The target is HypC, a bacterial hydrogenase assembly protein.

Target sequence: MCLGIPGKVIEIWEEAGTRMSTVEFGGTTKTVCLAYLPDMQVGEYTIVHAGFAITRLDEASANETLQMFADLGVLDDELAGEQPDRHETPGDMKRNSA

Starting antibody Fv, heavy chain (HC) and light chain (LC), each numbered sequentially from its first residue: VH: QVQLVQSGAEVKKPGSSVKVSCKASGGSVSSEIISWVRQAPGQGLEWMGWILSIYGLINYAQKFQGRVIITADESSNTAYMELNSLKSEDTAVYYCAKHKIEEESDTGYSEPVGLDIWGQGTMVTVSS VL: DIVLTQTPLSLPVSLGDQASISCRSSQSLVDGDGNTMLHWYLQKPGQSPKLLIYKVSNRFSGVPDRFSGSGSGTDFTLKISRVEAEDLGVYFCSQSSLVYPTTFGAGTKLELK

Computed backbone of the complex, before any changes:
Amino acid sequence: MCLGIPGKVIEIWEEAGTRMSTVEFGGTTKTVCLAYLPDMQVGEYTIVHAGFAITRLDEASANETLQMFADLGVLDDELAGEQPDRHETPGDMKRNSA
Amino acid sequence: QVQLVQSGAEVKKPGSSVKVSCKASGGSVSSEIISWVRQAPGQGLEWMGWILSIYGLINYAQKFQGRVIITADESSNTAYMELNSLKSEDTAVYYCAKHKIEEESDTGYSEPVGLDIWGQGTMVTVSS
Amino acid sequence: DIVLTQTPLSLPVSLGDQASISCRSSQSLVDGDGNTMLHWYLQKPGQSPKLLIYKVSNRFSGVPDRFSGSGSGTDFTLKISRVEAEDLGVYFCSQSSLVYPTTFGAGTKLELK
């Protein structure tokens, strides 16, 4: 992955003088620091690197980016299928790609 | 494999400045989080700040704010730490170190954890 | 700033002993994702520090399994099951955060009796 999949900001707060957020990536949430994008708002999308929000995207731009990942086949099962992968195995053969 | 090689030892007078270099090989300095950490003789470790230059992100420890300047030069693949207005208590070994970055392949989310690669250190002696 | 208090500051051992080093934080190190960003480093004489353990209990690449980390919240322990000569040096705990500046404990010197 180069920059990662856009995530949606769903909560913002301050902690010790630093703007912090919860960002949702397809059902998984992560704590993300907004120190370098001080005008981020809940509902906007961002790309995260090293725990920091680095790029602000509106919803239309974020959806276009997500569609690009889907078209290239780089979206993982969490975004495409909402189910955990059970295992791997070439030996057990119940492997799956979905 | 990333390696970090620092510039040589320096002897400085009080009130002067020092600029220590940290050259990366086996990876790009601009895409790493590079921290600077110092260690006075016989003492512990003290974090000074970090840089992630590809996105222009810099963070300084409050103690050094206004005296330290951390930069990176992509063309030479080198990070720098400059400490101004030197005092005798600034006598220390100065290290650069990169952060280990954990990535989630599913989302591309990443976060820094510990400092996995360290330079060899640069002794800076401040004496009259 | 988050203060890390290491005990003991000096730990004399014989080779083959078990060793245990404590690190206590002035506040919880659990972040909003449930991760605990507490790390351990070894600095051998004349060398740079080297990462041993990250996120409480994860051994860094190449670190022998005689090293183990444990703890939660504010209290953390590094254990060495059988001390070898190459393990001698100063051990530092450290915390990292997106919010708080990185800090280190004062160090514990593991040395021969």

Every structure and every verdict below was computed; no binding was measured, so "better" and "poorer" describe predictions, not observed affinities.

The first mutant changed HC Asn59 to Val, in CDR-H2, and HC Ser110 to Thr, in CDR-H3. Against the reference, here the starting design, the pair was predicted to leave a poorer binder. Asn59 had made only marginal contact with target Tyr36, and Val59 did little more, grazing Tyr36 and Phe52. Thr110 kept the backbone hydrogen bonds to target Ala50 and Gly51 and the side-chain bond to the backbone of Ala50, and it added a hydrogen bond and packing at His49. Meanwhile HC Trp50 lost its packing on Tyr36, which may have cost more than Thr110 gained. The reference stayed as it was.

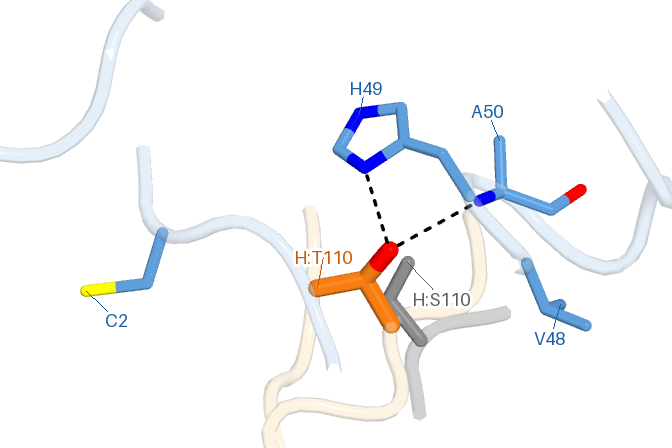
HC Ser110 to Thr, with the old side chain in gray, the new one in orange and target residues Cys2, Val48, His49 and Ala50 in blue. Here and below, any dashes link polar atoms that lie close in one sampled model; some don't hold up in repeat predictions, and the text doesn't count them.

The next mutant carried HC Tyr55 to Met, in CDR-H2, and LC Asp33 to Lys, in CDR-L1. With both engineered in, the target was predicted to find the antibody a looser partner. In the reference, Tyr55 packed on target His49 and Ile54, while Asp33 packed on Lys30 and Thr31 and hydrogen-bonded to Thr31, both to its side chain and to its backbone. The model gave no reliable placement for the mutant, so its new contacts cannot be read. Lysine would bring a positive charge towards Lys30, and repulsion there is a plausible part of the loss. Neither mutation was kept.

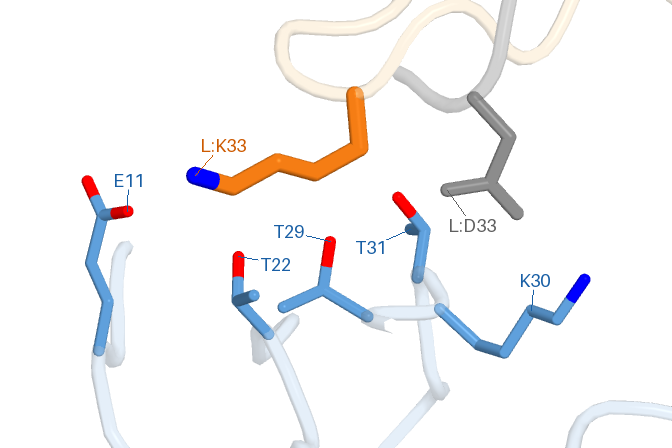
LC Asp33 to Lys, shown with target residues Glu11, Thr22, Thr29, Lys30 and Thr31.

HC Leu57 to Tyr, in CDR-H2, was then combined with HC Thr107 to Val, in CDR-H3. Once both were made, the interaction with the target was predicted to be preserved, about as in the reference. Tyr57 kept Leu57's packing on target Tyr36 and Phe52, and added packing on Ile54 and a hydrogen bond to the backbone of Ala53. Val107 still packed on Phe25 but lost the backbone hydrogen bond with Ile5, which the neighbouring HC Asp106 took up. HC Tyr109 lost its hydrogen bond to the backbone of Thr31. Gains and losses probably offset one another. The reference was retained.

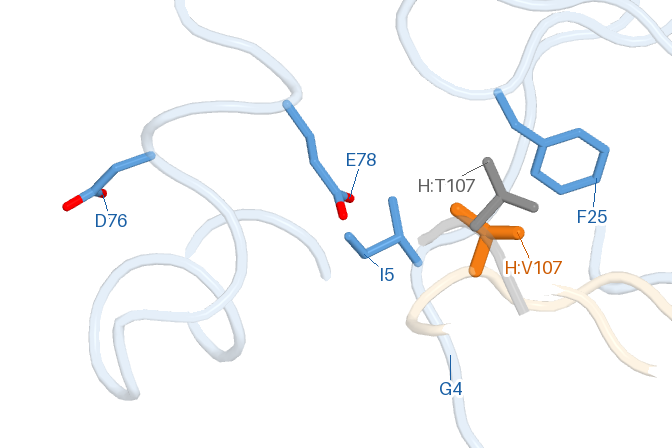
HC Thr107 to Val, shown with target residues Gly4, Ile5, Phe25, Asp76 and Glu78.

Three mutations made up the following mutant: HC Ser105 to Thr and HC Tyr109 to His, both in CDR-H3, and LC Val99 to Leu, in CDR-L3. Against the reference, they were predicted to leave a poorer binder. Tyr109 had packed on target Phe25, Lys30 and Val48 and hydrogen-bonded to the backbone of Thr31; Val99 had packed on Glu15 and Met20; Ser105 had only brushed Asp76. The modelled placement of the mutant was too uncertain to show what replaced these contacts. Histidine is smaller than tyrosine and lacks its phenol hydroxyl, so it may not have filled both roles. All three mutations were dropped.

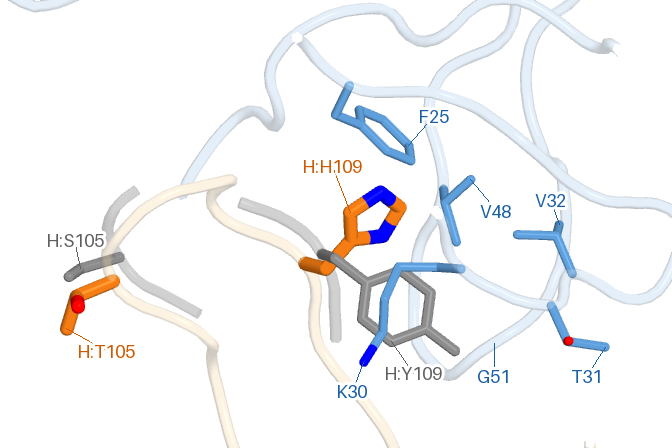
HC Tyr109 to His and HC Ser105 to Thr, shown with target residues Phe25, Lys30, Thr31, Val32, Val48 and Gly51.

HC Leu57 to Met, in CDR-H2, was joined by two CDR-H3 mutations, HC Glu104 to Trp and HC Ser105 to Val. With these engineered in, the target was predicted to find the antibody a tighter partner. Met57 packed on target Tyr36 and Phe52 just as Leu57 had. Trp104 gave up Glu104's salt bridge with Lys30 but packed on Lys30 and Gln83, and Val105 packed on Pro84 where Ser105 had made only slight contact. The pose shifted, and HC Tyr109 gained packing on Val32. The extra nonpolar contact may explain the gain, though no single mutation can be credited. The new reference carried Met57, Trp104 and Val105.

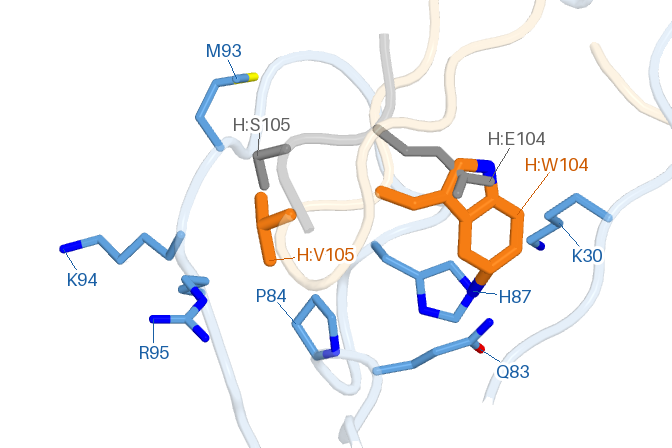
HC Ser105 to Val and HC Glu104 to Trp, shown with target residues Lys30, Gln83, Pro84, His87, Met93, Lys94 and Arg95.

The mutant that followed had HC Ser31 to Thr, in CDR-H1, HC Tyr109 to Ile, in CDR-H3, and LC Tyr54 to Arg, in the framework. Once these were made, the interaction was predicted to be undermined. Residue 31 touched target His49 only lightly before and after, and Arg54 lost Tyr54's slight contact with Thr89 and Pro90. Ile109 still packed on Phe25, Lys30 and Val48, but Tyr109's packing on Val32 and Gly51 and its hydrogen bond to the backbone of Thr31 were gone. Isoleucine has no hydroxyl to make such a bond, a likely cost that new salt bridges from HC Glu111 and LC Asp33 to Lys30 did not offset. The reference did not change.

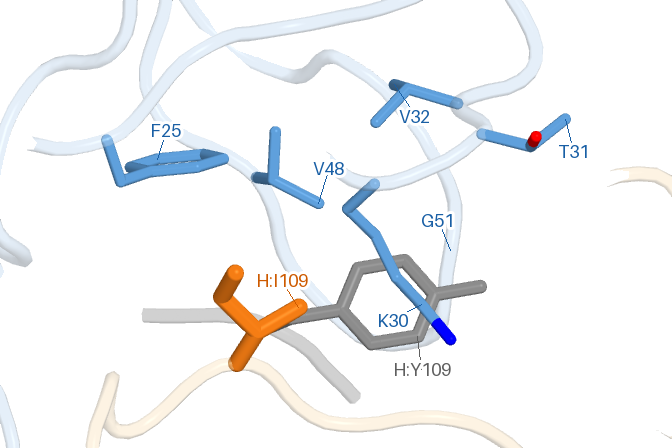
HC Tyr109 to Ile, shown with target residues Phe25, Lys30, Thr31, Val32, Val48 and Gly51.

HC Tyr55 to His, in CDR-H2, came next with HC Asp106 to Ser, in CDR-H3, and LC Tyr54 to Leu, in the framework. Against the reference, the three were predicted to leave an essentially unchanged binder. His55 kept the packing on target His49 and Ile54, and added packing on Met1 and a hydrogen bond to His49. Ser106, like Asp106, made only fleeting contacts, and Leu54 made no lasting one. HC Tyr109 lost its packing on Val32. Histidine is still aromatic, which may be why it served in tyrosine's place. The reference was kept.

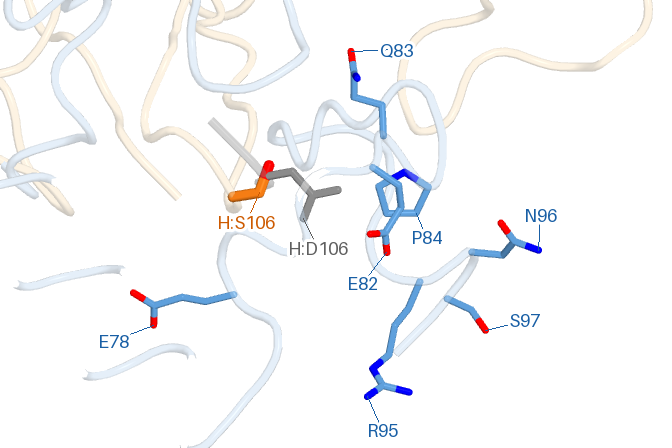
HC Asp106 to Ser, shown with target residues Glu78, Glu82, Gln83, Pro84, Arg95, Asn96 and Ser97.

Another mutant combined HC Trp104 to Thr and HC Tyr109 to Glu, in CDR-H3, with LC Val99 to Ser, in CDR-L3. With all three engineered in, the target was predicted to find the antibody a much looser partner. Thr104 merely grazed target Lys30, losing Trp104's packing there and on Gln83. Glu109 packed on Lys30 alone, without Tyr109's contacts to Phe25, Val32, Val48 and Gly51 or its hydrogen bond to the backbone of Thr31. Ser99 kept Val99's contacts with Glu15 and Met20, and added packing on Thr18 and a hydrogen bond to Glu15. A charged side chain probably suits the largely nonpolar surroundings of position 109 badly. None of the three was carried forward.

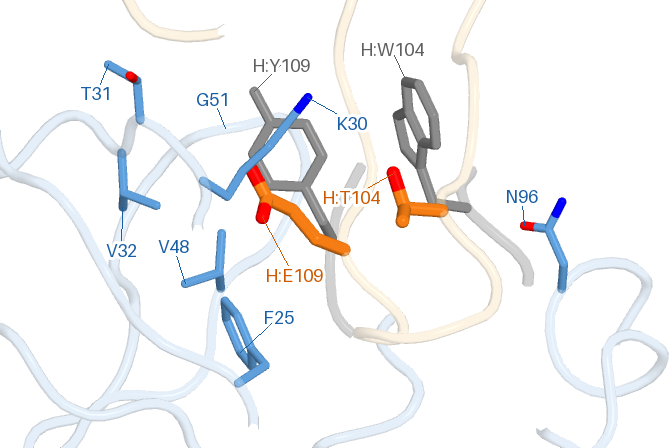
HC Tyr109 to Glu and HC Trp104 to Thr, shown with target residues Phe25, Lys30, Thr31, Val32, Val48, Gly51 and Asn96.

Two CDR-H3 residues were then cut back, HC Thr107 to Ala and HC Ser110 to Ala. Once this was done, the interaction was predicted to be badly undermined. Ala107 still packed on target Phe25, and Ala110 kept the backbone hydrogen bonds with Ala50 and Gly51. What vanished was Ser110's side-chain hydrogen bond to the backbone of Ala50, which alanine cannot make. HC Tyr109 also lost its packing on Phe25 and Val32 as the pose moved, while HC Trp104 gained packing on Thr28. The missing hydroxyl is a reasonable partial explanation, but the two mutations were not separated. The reference stood.

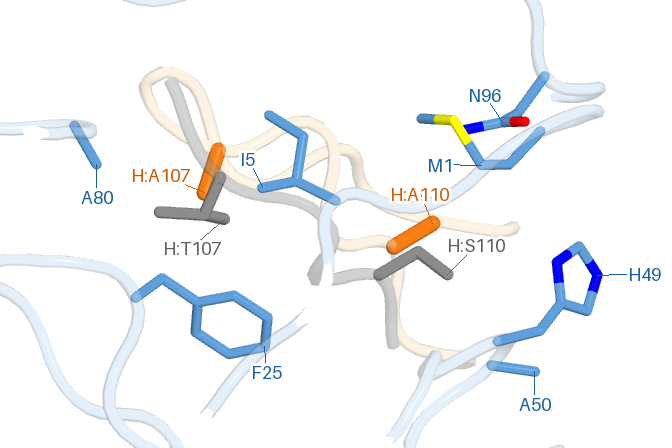
HC Ser110 to Ala and HC Thr107 to Ala, shown with target residues Met1, Ile5, Phe25, His49, Ala50, Ala80 and Asn96.

CDR-H3 was also the site of the next three mutations: HC Asp106 to Glu, HC Gly108 to Leu and HC Glu111 to Leu. Against the reference, they were predicted to leave a better binder. The contacts do not explain why. Glu106 only grazed target Ile5, Leu108 lightly touched Gly4, Ile5 and Val48, and Leu111 made the same faint contact with Ala50 and Gly51 as Glu111 had. HC Tyr109 even lost its packing on Phe25 and Val32 in the shifted pose. Glu106, Leu108 and Leu111 joined the reference as a group, their separate contributions unknown.

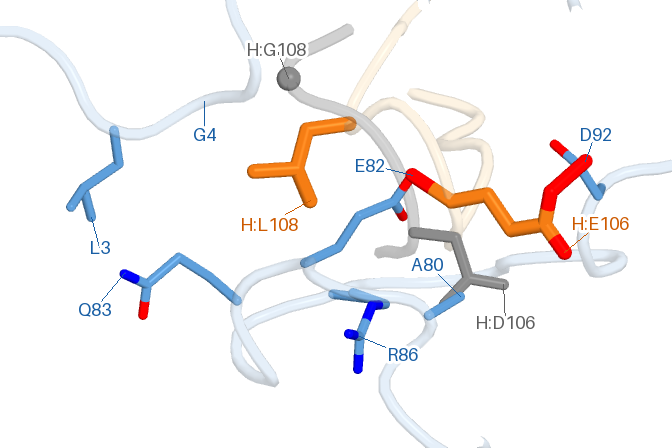
HC Asp106 to Glu and HC Gly108 to Leu, shown with target residues Leu3, Gly4, Ala80, Glu82, Gln83, Arg86 and Asp92.

A further mutant had HC Trp50 to Met and HC Asn59 to His, in CDR-H2, and HC Tyr109 to Lys, in CDR-H3. With these engineered in, the target was predicted to find the antibody a far looser partner. Trp50 had packed on target Tyr36 and Phe52, and Asn59 had lightly touched Tyr36. Tyr109 had packed on Lys30, Thr31, Val48 and Gly51 and hydrogen-bonded to the backbone of Thr31. The mutant's predicted placement was unreliable, so no replacement contacts can be described. Putting lysine where tyrosine had lain against Lys30 would set like charges together, a probable contributor. The reference was unaltered.

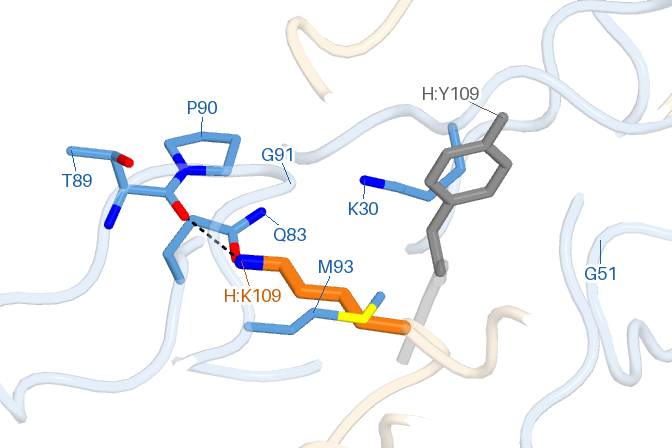
HC Tyr109 to Lys, shown with target residues Lys30, Gly51, Gln83, Thr89, Pro90, Gly91 and Met93.

HC Trp104 to His and HC Tyr109 to Phe, both in CDR-H3, were paired with LC Leu98 to Phe, in CDR-L3. Once all were made, the interaction was predicted to be undermined. His104 held no lasting contact, where Trp104 had packed on target Lys30 and Met93. Phe98 packed on the same residues as Leu98: Met20, Cys33, Gly51 and Phe52. Phe109 kept packing on Lys30, Val48 and Gly51 and gained Phe25 and Val32, but the hydrogen bond to the backbone of Thr31 disappeared. Phenylalanine is tyrosine without the hydroxyl, so that missing bond may have mattered, alongside the contacts lost at 104. The reference was retained.

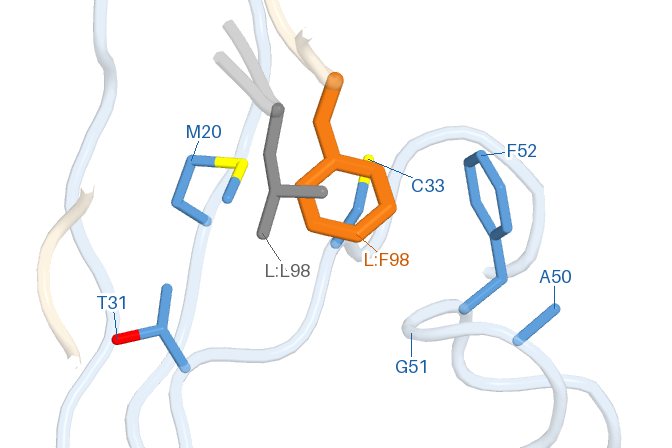
LC Leu98 to Phe, shown with target residues Met20, Thr31, Cys33, Ala50, Gly51 and Phe52.

Then came HC Trp104 to Glu, HC Glu106 to Asp and HC Leu108 to Gly, which returned three CDR-H3 positions to their starting residues. Against the reference, they were predicted to leave a binder of about the same quality. Glu104 formed a salt bridge with target Lys30 in place of Trp104's packing on Lys30 and Met93. Asp106 and Gly108 made no lasting contact, but the residues they replaced had made only faint ones. An acid's attraction to Lys30 may roughly compensate for the lost aromatic packing. The reference kept Trp104, Glu106 and Leu108.

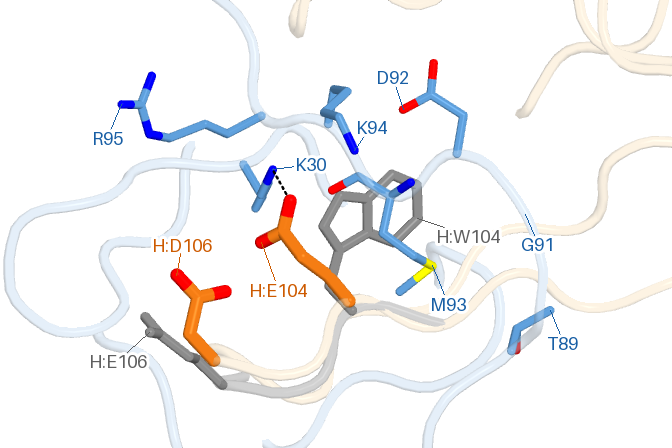
HC Trp104 to Glu and HC Glu106 to Asp, shown with target residues Lys30, Thr89, Gly91, Asp92, Met93, Lys94 and Arg95.

HC Asn59 to Thr, in CDR-H2, HC Leu108 to Glu, in CDR-H3, and LC Asn35 to Trp, in CDR-L1, formed another mutant. With the three engineered in, the target was predicted to find the antibody a much looser partner. Each new side chain gained something: Thr59 a hydrogen bond to target Tyr36, Glu108 packing on Ile5, and Trp35 packing on Pro90 and Met93. Yet HC Trp50 lost its packing on Tyr36, and HC Thr107 lost its packing on Phe25. A charged glutamate beside nonpolar Ile5 is a plausible source of strain, though the mutations were not tested apart. None was kept.

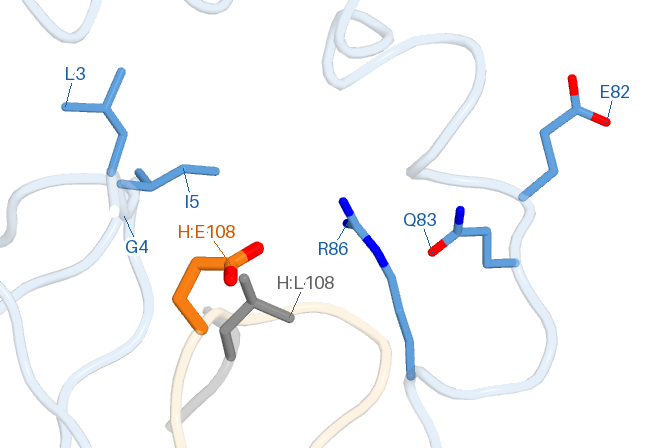
HC Leu108 to Glu, shown with target residues Leu3, Gly4, Ile5, Glu82, Gln83 and Arg86.

HC Tyr109 to Asn, in CDR-H3, was accompanied by LC Val56 to Met and LC Ser57 to Ala, both in CDR-L2. Once these were made, the interaction was predicted to be undermined. The light-chain positions had no lasting contact before or after. Asn109 packed only on target His49, giving up Tyr109's contacts with Lys30, Thr31, Val48 and Gly51, and HC Ser110 lost its hydrogen bond to the backbone of Ala50. New packing on Phe25 by HC Trp104 and HC Leu108 did not make up the difference. Asparagine is probably too small to cover tyrosine's ground. The reference was unchanged.

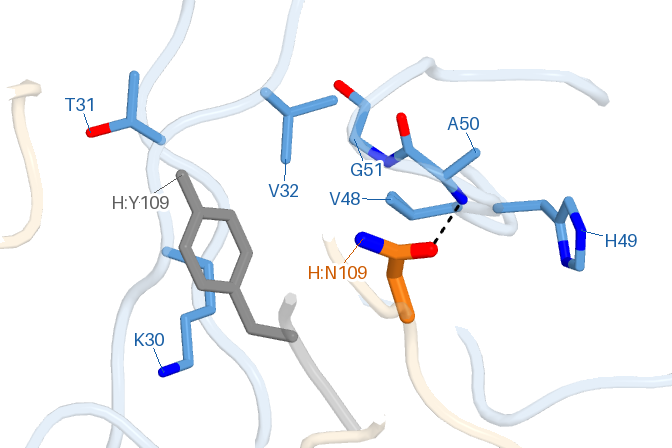
HC Tyr109 to Asn, shown with target residues Lys30, Thr31, Val32, Val48, His49, Ala50 and Gly51.

The next mutant paired HC Glu102 to Lys, in CDR-H3, with LC Asp33 to Met, in CDR-L1. Against the reference, the pair was predicted to leave a far poorer binder. Glu102 had formed a salt bridge with target Arg95, and Asp33 had packed on Lys30 and Thr31 with hydrogen bonds to Thr31. The mutant could not be placed with confidence, so its contacts remain unknown. Both mutations removed an acid from near a basic target residue, and the lost attraction probably hurt. Both were discarded.

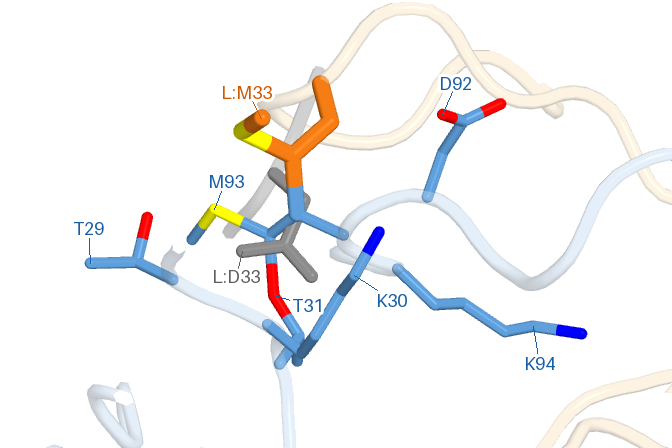
LC Asp33 to Met, shown with target residues Thr29, Lys30, Thr31, Asp92, Met93 and Lys94.

HC Ser31 to Glu, in CDR-H1, was then combined with HC Tyr55 to Phe, in CDR-H2. With both engineered in, the target was predicted to find the antibody a tighter partner. Glu31 packed on target Met1, where Ser31 had made no lasting contact. Phe55 packed on Met1, Leu3, His49 and Ile54, whereas Tyr55 had reached Cys2, His49 and Ile54. In the shifted pose, HC Ile54 also packed on Met1, and HC Thr107 regained its backbone hydrogen bond with Ile5. Phenylalanine's nonpolar ring plausibly suits Met1 and Leu3, though its effect was not isolated from that of Glu31. Both mutations entered the reference.

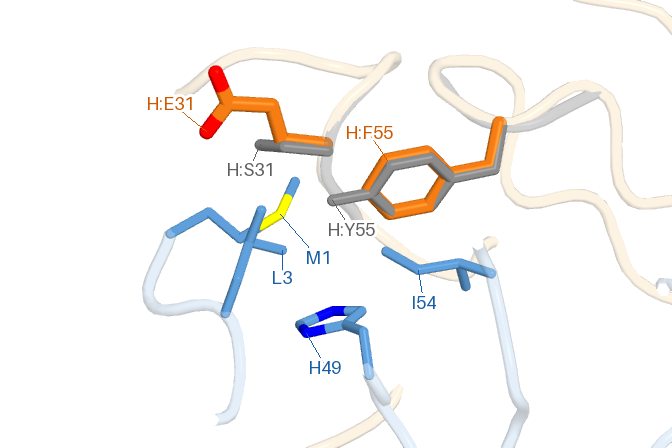
HC Tyr55 to Phe and HC Ser31 to Glu, with the old binder laid onto the new pose, shown with target residues Met1, Leu3, His49 and Ile54.

Another mutant brought together HC Trp104 to Tyr and HC Leu111 to Gly, in CDR-H3, and LC Gly32 to Leu, in CDR-L1. Once they were made, the interaction was predicted to be severely undermined. Tyr104 still packed on target Lys30 and added Thr28, Gly111 touched Ala50 and Gly51 as faintly as Leu111 had, and Leu32 gained packing on Trp13. But the pose moved, and the contacts of HC Glu31 and HC Ile54 with Met1, and of HC Phe55 with Leu3, were lost. Losing that nonpolar contact around the start of the target chain may account for part of the decline. The reference was left alone.

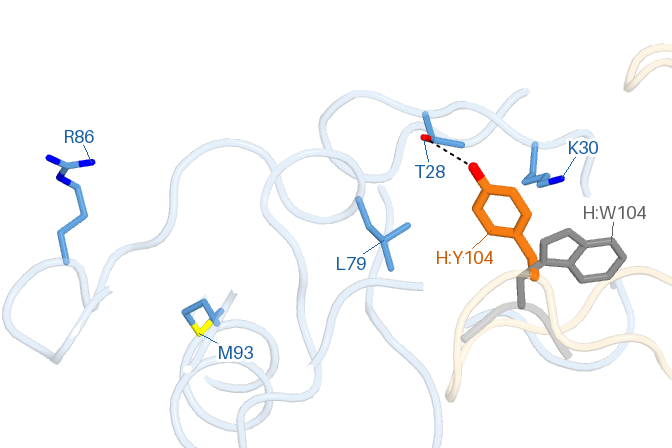
HC Trp104 to Tyr, shown with target residues Thr28, Lys30, Leu79, Arg86 and Met93.

The overall best was therefore the reference carrying HC Glu31, Phe55, Met57, Trp104, Val105, Glu106, Leu108 and Leu111, with the light chain unchanged. It was predicted to be a far better binder than the starting design.

Sequence of the best design: VH: QVQLVQSGAEVKKPGSSVKVSCKASGGSVSEEIISWVRQAPGQGLEWMGWILSIFGMINYAQKFQGRVIITADESSNTAYMELNSLKSEDTAVYYCAKHKIEEWVETLYSLPVGLDIWGQGTMVTVSS VL: DIVLTQTPLSLPVSLGDQASISCRSSQSLVDGDGNTMLHWYLQKPGQSPKLLIYKVSNRFSGVPDRFSGSGSGTDFTLKISRVEAEDLGVYFCSQSSLVYPTTFGAGTKLELK

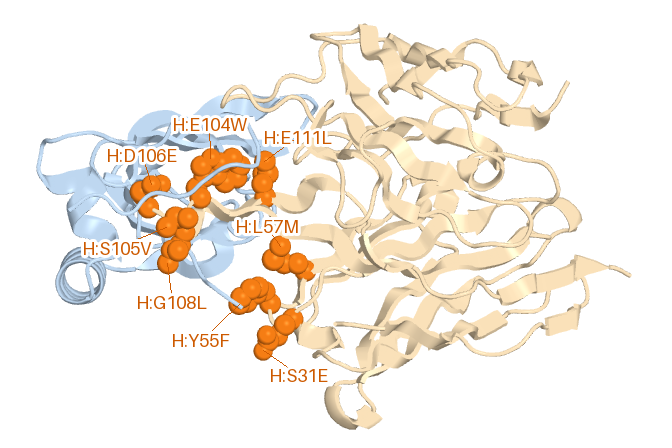
The whole final complex, with the target in pale blue, the binder in pale orange and the side chains that differ from the start as orange spheres.

For this target, the predictions favor a heavy chain that does most of the work, with a smaller light-chain contribution. At HC 109 they favor tyrosine, which packs around target Lys30, Val48 and Gly51 and hydrogen-bonds to the backbone of Thr31. His, Ile, Glu, Lys, Phe and Asn all fared worse there, though always alongside other mutations. At HC 110 they favor serine, whose side chain reaches the backbone of Ala50; mutants with Thr or Ala were poorer.

Near target Lys30 and Arg95, acids look useful. LC Asp33 and HC Glu102 were lost only in poorer mutants, and every mutant that placed a lysine at the interface did badly. HC 104 accepted either Trp or Glu opposite Lys30, while mutants with Thr, His or Tyr there fell behind.

Around target Met1, Leu3, His49 and Ile54, an aromatic side chain at HC 55 is favored: Phe came with a gain and His held level, whereas Met came with a loss. Against target Tyr36 and Phe52, HC 57 tolerated Leu, Tyr or Met, and HC Trp50 is best left in place, though it was replaced only once. HC 108 took Gly or Leu, but Glu came with a large loss. LC Leu98 and Val99 supply nonpolar packing near Met20, and no replacement tried there accompanied an improvement.

The predictions also warn against counting contacts. Several mutants gained a hydrogen bond or new packing and still fared worse, often as established contacts elsewhere were lost. Because mutations were nearly always judged in groups, these preferences are starting points for single-mutation tests and, eventually, for measurement.